Biochemist: A tryptophan stands out on one strand of the site on our target, a YkgJ family cysteine cluster protein from Euryarchaeota.

The target sequence is: MKEKLVPLKDHRFECQMCGECCRNRWVPLTLGDVLRLGEIKPIEEFLLIWNGKKLVIDRRKWDNGCIFLEDNRCEIHGIKPLICRLYPIALSEFPILEENIPYYLKNGKKVYLYIDENCKGVGKGKKIDIEKLLKLCETVLQEIKETSIEKLMDIV

The starting design, a helical minibinder of 91 residues, is: YIIEKAAKKAIKEFARIFYLVKRRFRRKRLTKRKSIRLLRIILRIQKRTEYYYYKIFGGGDNGELRIFDRLNRRFSADVRAYMEELEEEEA

The two are predicted to dock like this:
């Protein structure tokens, strides 16, 4: 499914558990994600090393869905990867549209936030808590920075 | 051309990971047990990655896929041979 990104503003969101975000998408993993998921499934059963450098979740062949997607629901929703916790929010360090809205992390770093209007939960529920979202963004950026193949060897 | 290049790149990165495990073991940063477990995990991940590349590039008789299969078999054989050497020393 193709994304329909717009700049994040006063959007509302509540997950509808529809499973649409788990299809036709590569899900990058941090080492923390690998550790959490590794407690419930052997790492070799869900992990791919894409292009020799990126840790991603494996996909299934019939619908290109995430290996953890079952009956249109994520079977690991309670411990899902950090990038999945951001969805429908897309985080970028650079502007990617004609219209962009900057946000500032606690350390002063500028980021750009977008929201995927194809997500059925967008427009529902409560207003998105920007302060809480930015804290998640800080965690995501830090964990991505700390993820490497060399460090993967330490957690086996 | 594109399939062969992608296959060589993927195998080269797995070979680099294999080299790093061997180096860490030689420098006593890994135990034999952890080294063997890492190599088993790497072999399984490589097998899953191989399937995905075949899905992307497969679908017929393809000389590039035969090259990819041969390179993967060689890599797997090298890793298993090394694992057997480690297990024999551990005895």
């Amino acid at each position: 499914m193709k994304e329909k990104l717009v700049p994040l503003k006063d959007h509302r969101f509540e997950c509808q558990m529809c499973g649409e975000c788990c299809r036709n998408r590569w899900v990058p993993l941090t080492l923390g994600d690998v550790l959490r998921l590794g407690e419930i499934k052997p790492i070799e059963e869900f992990l791919l090393i894409w292009n020799g450098k990126k840790l991603v979740i494996d996909r299934r062949k019939w619908d290109n869905g995430c290996i953890f997607l079952e009956d249109n629901r994520c079977e690991i929703h309670g411990i899902k990867p950090l990038i999945c916790r951001l969805y429908p929010i897309a985080l970028s360090e650079f502007p990617i549209l004609e219209e962009n809205i900057p946000y500032y992390l606690k350390n002063g770093k500028k980021v750009y936030l977008y929201i995927d209007e194809n997500c059925k939960g967008v427009g529902k529920g409560k207003k998105i808590d920007i302060e809480k979202l930015l804290k998640l963004c800080e965690t995501v950026l830090q964990e991505i920075k700390e993820t490497s193949i060399e460090k993967l060897m330490d957690i086996v | 051309y594109i399939i062969e290049k992608a296959a060589k790149k993927a195998i080269k990165e797995f070979a680099r990971i294999f080299y790093l495990v061997k180096r860490r073991f030689r420098r006593k940063r890994l135990t034999k047990r952890k080294s063997i477990r890492l190599l088993r995990i790497i072999l399984r991940i490589q097998k899953r990655t191989e399937y995905y590349y075949y899905k992307i590039f497969g679908g017929g008789d393809n000389g590039e896929l035969r090259i990819f299969d041969r390179l993967n078999r060689r890599f797997s054989a090298d890793v298993r041979a090394y694992m057997e050497e480690l297990e024999e020393e551990e005895a």

Structural biologist: That is the target's Trp50, which faces binder helix 2. Every structure and outcome we discuss is computed, a reasonable guess rather than a measurement.

Biochemist: We begin with Ile45Thr and Lys55Gln in that helix. Ile45 rests on the target strand at Leu47, Leu48 and Ile49, while Lys55 grazes target Lys61. Can the pair be regarded as beneficial?

Structural biologist: Yes, the predicted benefit is large, and this becomes the running best. Thr45 lies against target Leu48, Ile49 and Trp50 and hydrogen-bonds to the Ile49 backbone, while Gln55 has no steady partner. A small hydroxyl-bearing side chain probably suits the strand's exposed backbone, though the two mutations aren't separated.

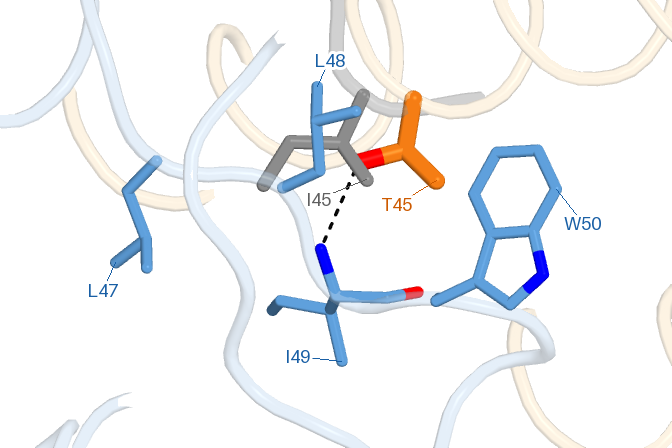
Ile45Thr beside target Leu47, Leu48, Ile49 and Trp50, with the old binder laid onto the new pose, the old side chain gray, the new one orange and target residues blue. Here and below, any dashes link polar atoms that lie close in one sampled model; the text counts only contacts that most of the models share.

Biochemist: Binder Arg48 touches target Leu48 and Trp50 and forms a salt bridge with Asp58. Would Arg48Glu help or hurt?

Structural biologist: Neither, really, in the prediction, so we keep arginine. Glutamate pairs with target Lys61 but sits near the negative Asp58, and those effects may cancel.

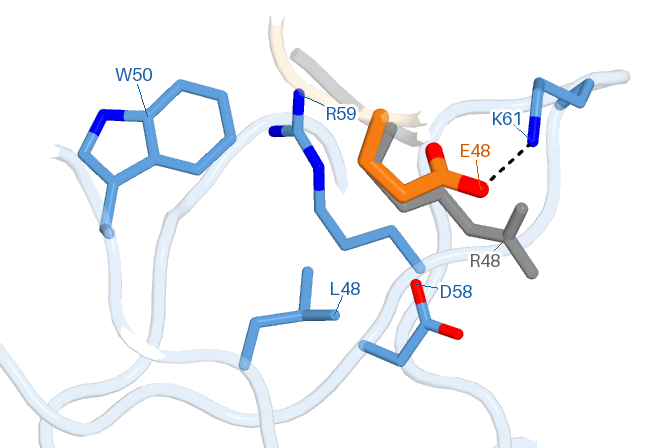
Arg48Glu with target Leu48, Asp58 and Lys61.

Biochemist: In binder helix 1, Arg16 pairs with target Glu150. In helix 2, Leu38 meets target Leu152, Met153 and Val156. With Arg16Glu and Leu38Ile, would the binder hold on more firmly?

Structural biologist: No, less firmly, as modelled, and both are dropped. Ile38 keeps the same neighbours, Glu16 switches to target Lys53, and binder Phe14 and Ile17 lose touch with the target loop at Gly52. The charge reversal may shift helix 1, but either mutation could be responsible.

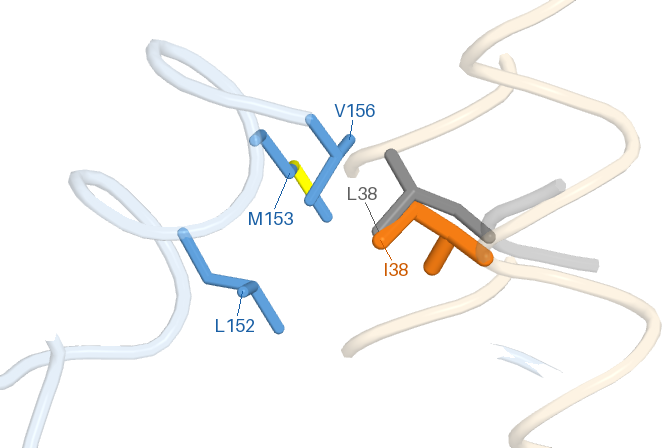
Leu38Ile with target Leu152, Met153 and Val156.

Biochemist: Binder Tyr52 leans on target Trp26 and Trp50 and hydrogen-bonds to Asn64. True or false: Tyr52Phe would cost some binding.

Structural biologist: False; predicted binding is retained, and the running best stands. Phenylalanine keeps only the Trp50 contact, which suggests the hydroxyl adds little.

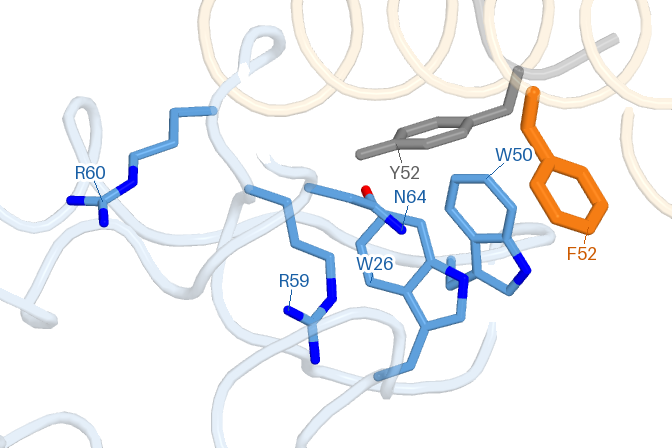
Tyr52Phe with target Trp26, Trp50 and Asn64.

Biochemist: Binder Ile17 touches target Gly52 and Ile149, and binder Tyr51 lies against target Lys61. Does the variant with Ile17Met and Tyr51Leu lose affinity?

Structural biologist: Yes, computed affinity is lost, so neither stays. Met17 trades target Ile149 for Ile49, Leu51 has no lasting contact, and helix 1 loses some contacts around target Asn51 and Lys53. The cost could lie there or in leaving Lys61 without a ring to rest against.

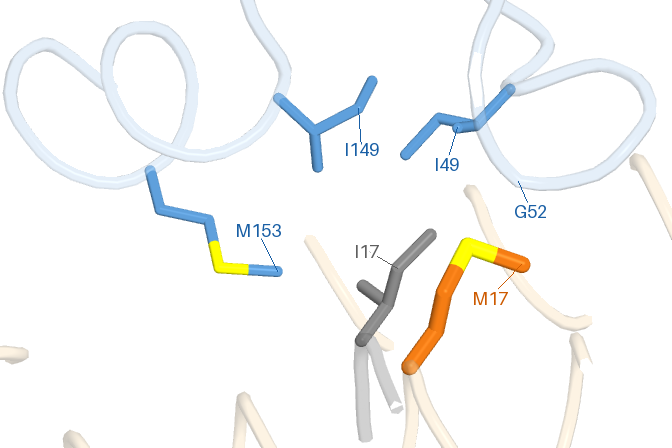
Ile17Met with target Ile49, Gly52 and Ile149.

Biochemist: Binder Thr45 sits on the target strand, bonded to the Ile49 backbone. Can Thr45Arg be regarded as beneficial?

Structural biologist: No, it is predicted to be severely detrimental, and threonine stays. Arginine loses the hydrogen bond and only brushes target Leu48 and Ile49, while binder Ile41 and Arg44 come off Leu48. This spot probably has no room for a long, charged side chain.

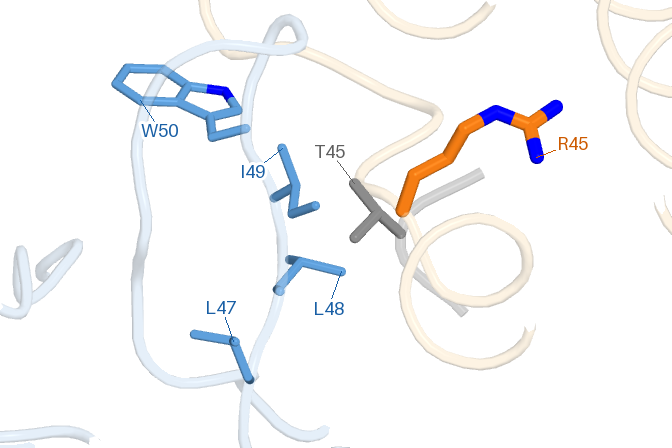
Thr45Arg with target Leu47, Leu48, Ile49 and Trp50.

Biochemist: Binder Phe14, in helix 1, covers target Ile49, Asn51 and Gly52. Would Phe14Trp help or hurt?

Structural biologist: Neither, by the prediction, so it isn't adopted. Tryptophan still meets Asn51 and Gly52 and hydrogen-bonds to the Ile49 backbone. Apparently a new backbone bond isn't automatically a gain.

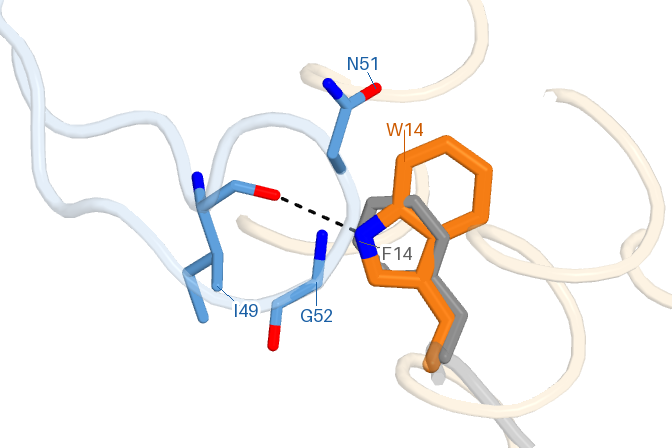
Phe14Trp with target Ile49, Asn51 and Gly52.

Biochemist: This round combines Phe14Leu, Ile17Leu and Leu38Tyr. Binder Phe14 and Ile17 share target Gly52, while Leu38 faces target Leu152, Met153 and Val156. Would the binder hold on more firmly?

Structural biologist: No, it is expected to hold about as firmly as before, and none is kept. Leu14 disengages, Leu17 touches target Ile49 and Gly52, and binder Arg16 loses its salt bridge. Tyr38 adds target Ile43 and a hydrogen bond to the Leu152 backbone. Gains may offset losses, or each may be small.

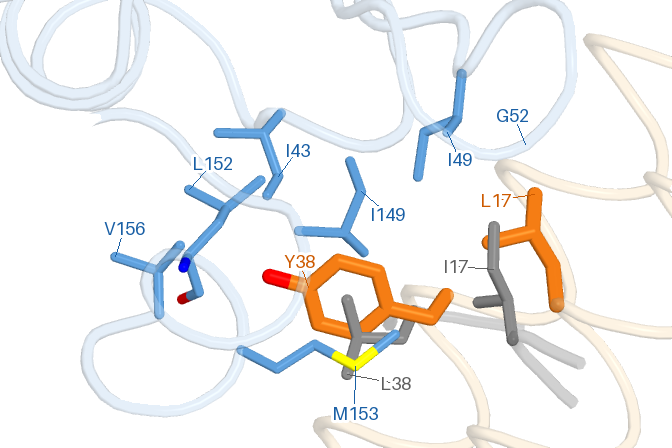
Leu38Tyr and Ile17Leu with target Ile43, Ile49, Gly52, Leu152 and Met153.

Biochemist: Phe14Ser removes the binder's ring from target Ile49, Asn51 and Gly52. True or false: that would cost binding.

Structural biologist: False; modelled binding is retained, with no change to the running best. Serine finds no steady partner, while binder Glu13 reaches target Asn51 and binder Arg16 leaves target Glu150 for the Gly52 backbone. The ring seems dispensable, perhaps because its neighbours adjust.

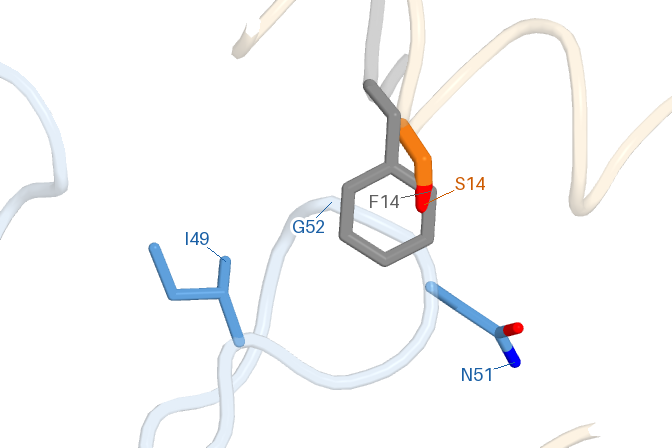
Phe14Ser with target Ile49, Asn51 and Gly52.

Biochemist: Binder Ala10 skims target Asn51, and binder Ile41 nestles among target Glu44, Leu47, Leu48 and Ile49. Does the variant with Ala10Asp and Ile41Thr lose affinity?

Structural biologist: Yes, a great deal of predicted affinity, and it is discarded. Asp10 rests on Asn51, while Thr41 keeps only Leu47 and Ile49. I suspect a smaller, polar residue serves that greasy patch poorly, though the new charge at position 10 may contribute.

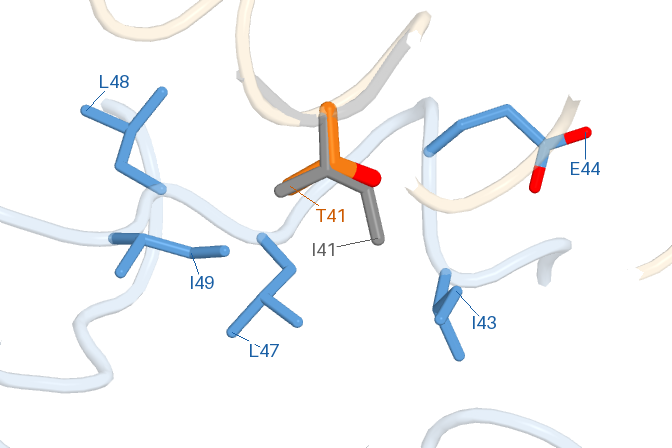
Ile41Thr with target Glu44, Leu47, Leu48 and Ile49.

Biochemist: Next come Lys34Gln, Leu38Phe and Tyr51His. Binder Lys34 touches target Val156, Leu38 meets target Leu152, Met153 and Val156, and Tyr51 meets target Lys61. Can this set be regarded as beneficial?

Structural biologist: Yes, it is computed to be beneficial and becomes the running best. Phe38 keeps those neighbours and adds target Ile49, His51 stays on Lys61, and Gln34 makes only glancing contacts. A ring spanning the target's helix and strand is a plausible reason, but no mutation is isolated.

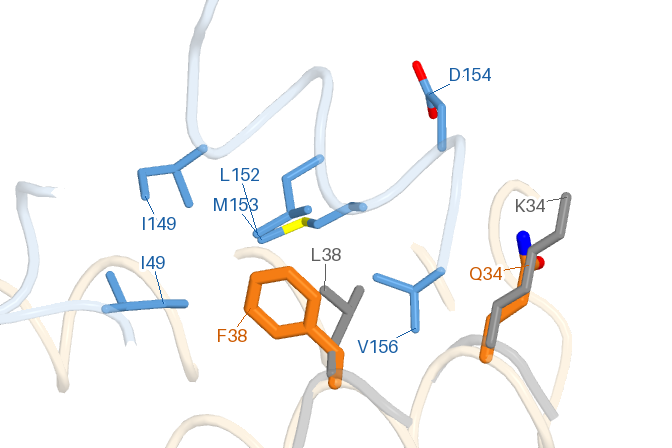
Leu38Phe and Lys34Gln with target Ile49, Leu152, Met153 and Val156.

Biochemist: Binder Arg48 now touches target Leu48 and Trp50, pairs with Asp58, bonds to the Arg59 backbone and sits near the positive Lys61. Would Arg48Gln help or hurt?

Structural biologist: Help, the prediction says, and it joins the running best. Glutamine hydrogen-bonds to Asp58 and the Arg59 backbone, keeps the packing and adds target Trp26. Arginine and glutamate each meet a like charge here, so a neutral amide probably gains by bonding without repulsion.

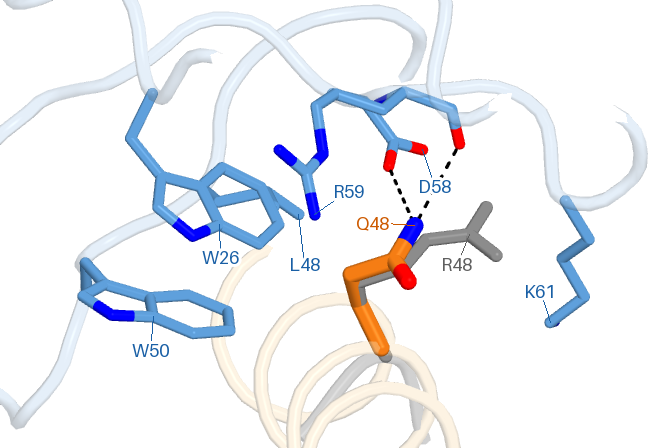
Arg48Gln with target Trp26, Asp58, Arg59 and Lys61.

Biochemist: Binder Val21, in helix 1, touches target Met153. With Val21Asn, would the binder hold on more firmly?

Structural biologist: No, about as firmly as before in the model, so valine stays. Asparagine still meets Met153 while nearby contacts reshuffle, suggesting this position tolerates polarity.

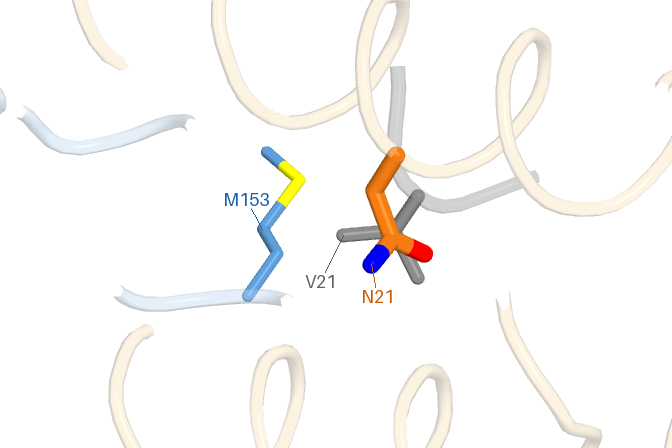
Val21Asn with target Met153.

Biochemist: Binder Ile41 contacts target Glu44 and Leu47 through Ile49, Thr49 touches target Trp50, and Gln55 now hydrogen-bonds to target Asn64. True or false: Ile41Val, Thr49Val and Gln55Lys together would cost binding.

Structural biologist: True, predicted binding is lost, and we leave them behind. Both valines keep the old partners, but Lys55 lets go of Asn64. That missing bond or thinner packing at position 41 might explain it, and I can't exclude Thr49Val.

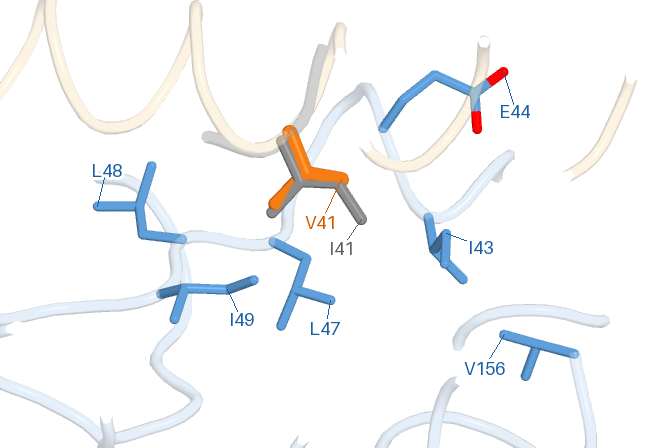
Ile41Val with target Glu44, Leu47, Leu48 and Ile49.

Biochemist: Binder Arg27, in helix 1, has no regular contact with the target. Does the Arg27Glu variant lose affinity?

Structural biologist: No, computed affinity is preserved, and the running best is unchanged. Glutamate finds no partner either, so the charge is probably too remote to matter.

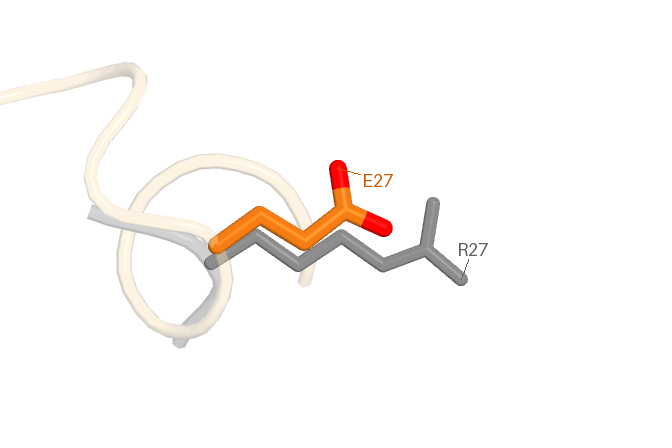
Arg27Glu, with no target residue near enough to draw.

Biochemist: Binder Ile41 sits against target Glu44 and Leu47 through Ile49, and binder Tyr52 against target Trp26 and Trp50. Can Ile41Leu with Tyr52Gln be regarded as beneficial?

Structural biologist: No, the pair is highly detrimental in the prediction and is rejected. Leu41 loses Glu44 and Leu48, and binder Gln48 comes off Trp50. Gln52 still touches both tryptophans and even hydrogen-bonds to target Arg59 and Asn64. Isoleucine's shape, the aromatic ring or both may matter more than those bonds.

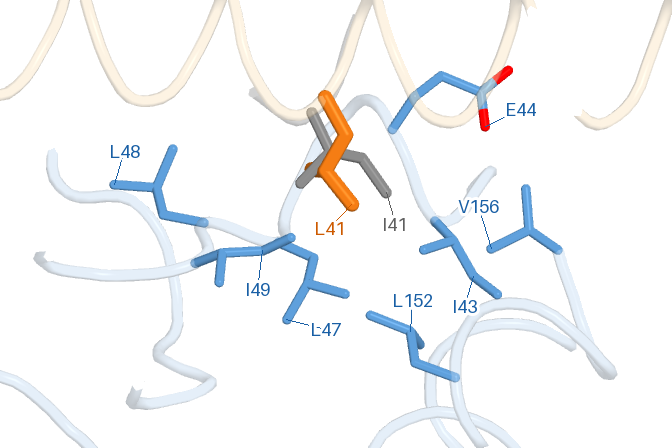
Ile41Leu with target Glu44, Leu47, Leu48 and Ile49.

Biochemist: Binder Leu65, in helix 3, makes no sustained target contact. Would Leu65Val help or hurt?

Structural biologist: Neither, as modelled, so leucine stays. Valine doesn't engage the target either, presumably because this position lies outside the interface.

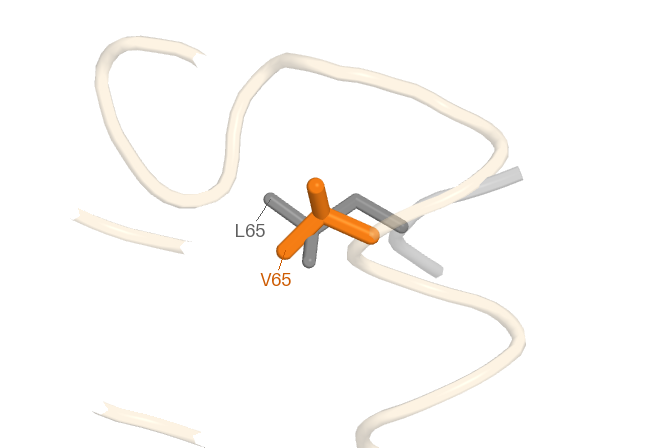
Leu65Val, with no target residue near enough to draw.

Biochemist: Which design comes out best overall?

Structural biologist: The one carrying Lys34Gln, Leu38Phe, Ile45Thr, Arg48Gln, Tyr51His and Lys55Gln. It is predicted to bind far better than the start, with a confidently modelled interface.

Its sequence is: YIIEKAAKKAIKEFARIFYLVKRRFRRKRLTKRQSIRFLRIILRTQKQTEHYYYQIFGGGDNGELRIFDRLNRRFSADVRAYMEELEEEEA

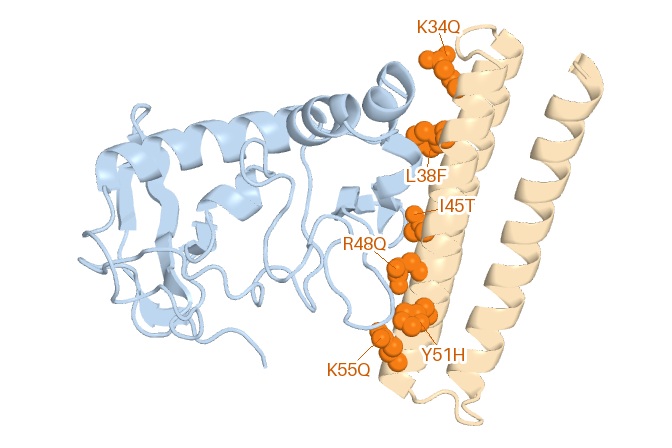
The final complex, with the target pale blue, the binder pale orange and side chains that differ from the start as orange spheres.

Biochemist: So what does this target want from a binder?

Structural biologist: The predictions favor a helix fitted closely along the target strand from Leu47 to Trp50. The clearest preferences are at binder position 45, for a small threonine that bonds to the backbone, and at 48, for a neutral glutamine between opposite charges. Combined mutations suggest, less surely, isoleucine at 41, phenylalanine at 38 spanning target Ile49 and Met153, a ring at 51 against target Lys61, and an aromatic residue at 52 on target Trp50.

Binder helix 1 covers the target helix around Met153 with Ile17, Leu20 and Val21, flanked by salt bridges from Arg16 and Arg24. Binder positions 14, 21, 27 and 65 accept the substitutions tried without gain. Above all, the predictions argue against a long, charged residue at 45 and against replacing Ile41, since every combination that does so fares worse, even with valine or leucine.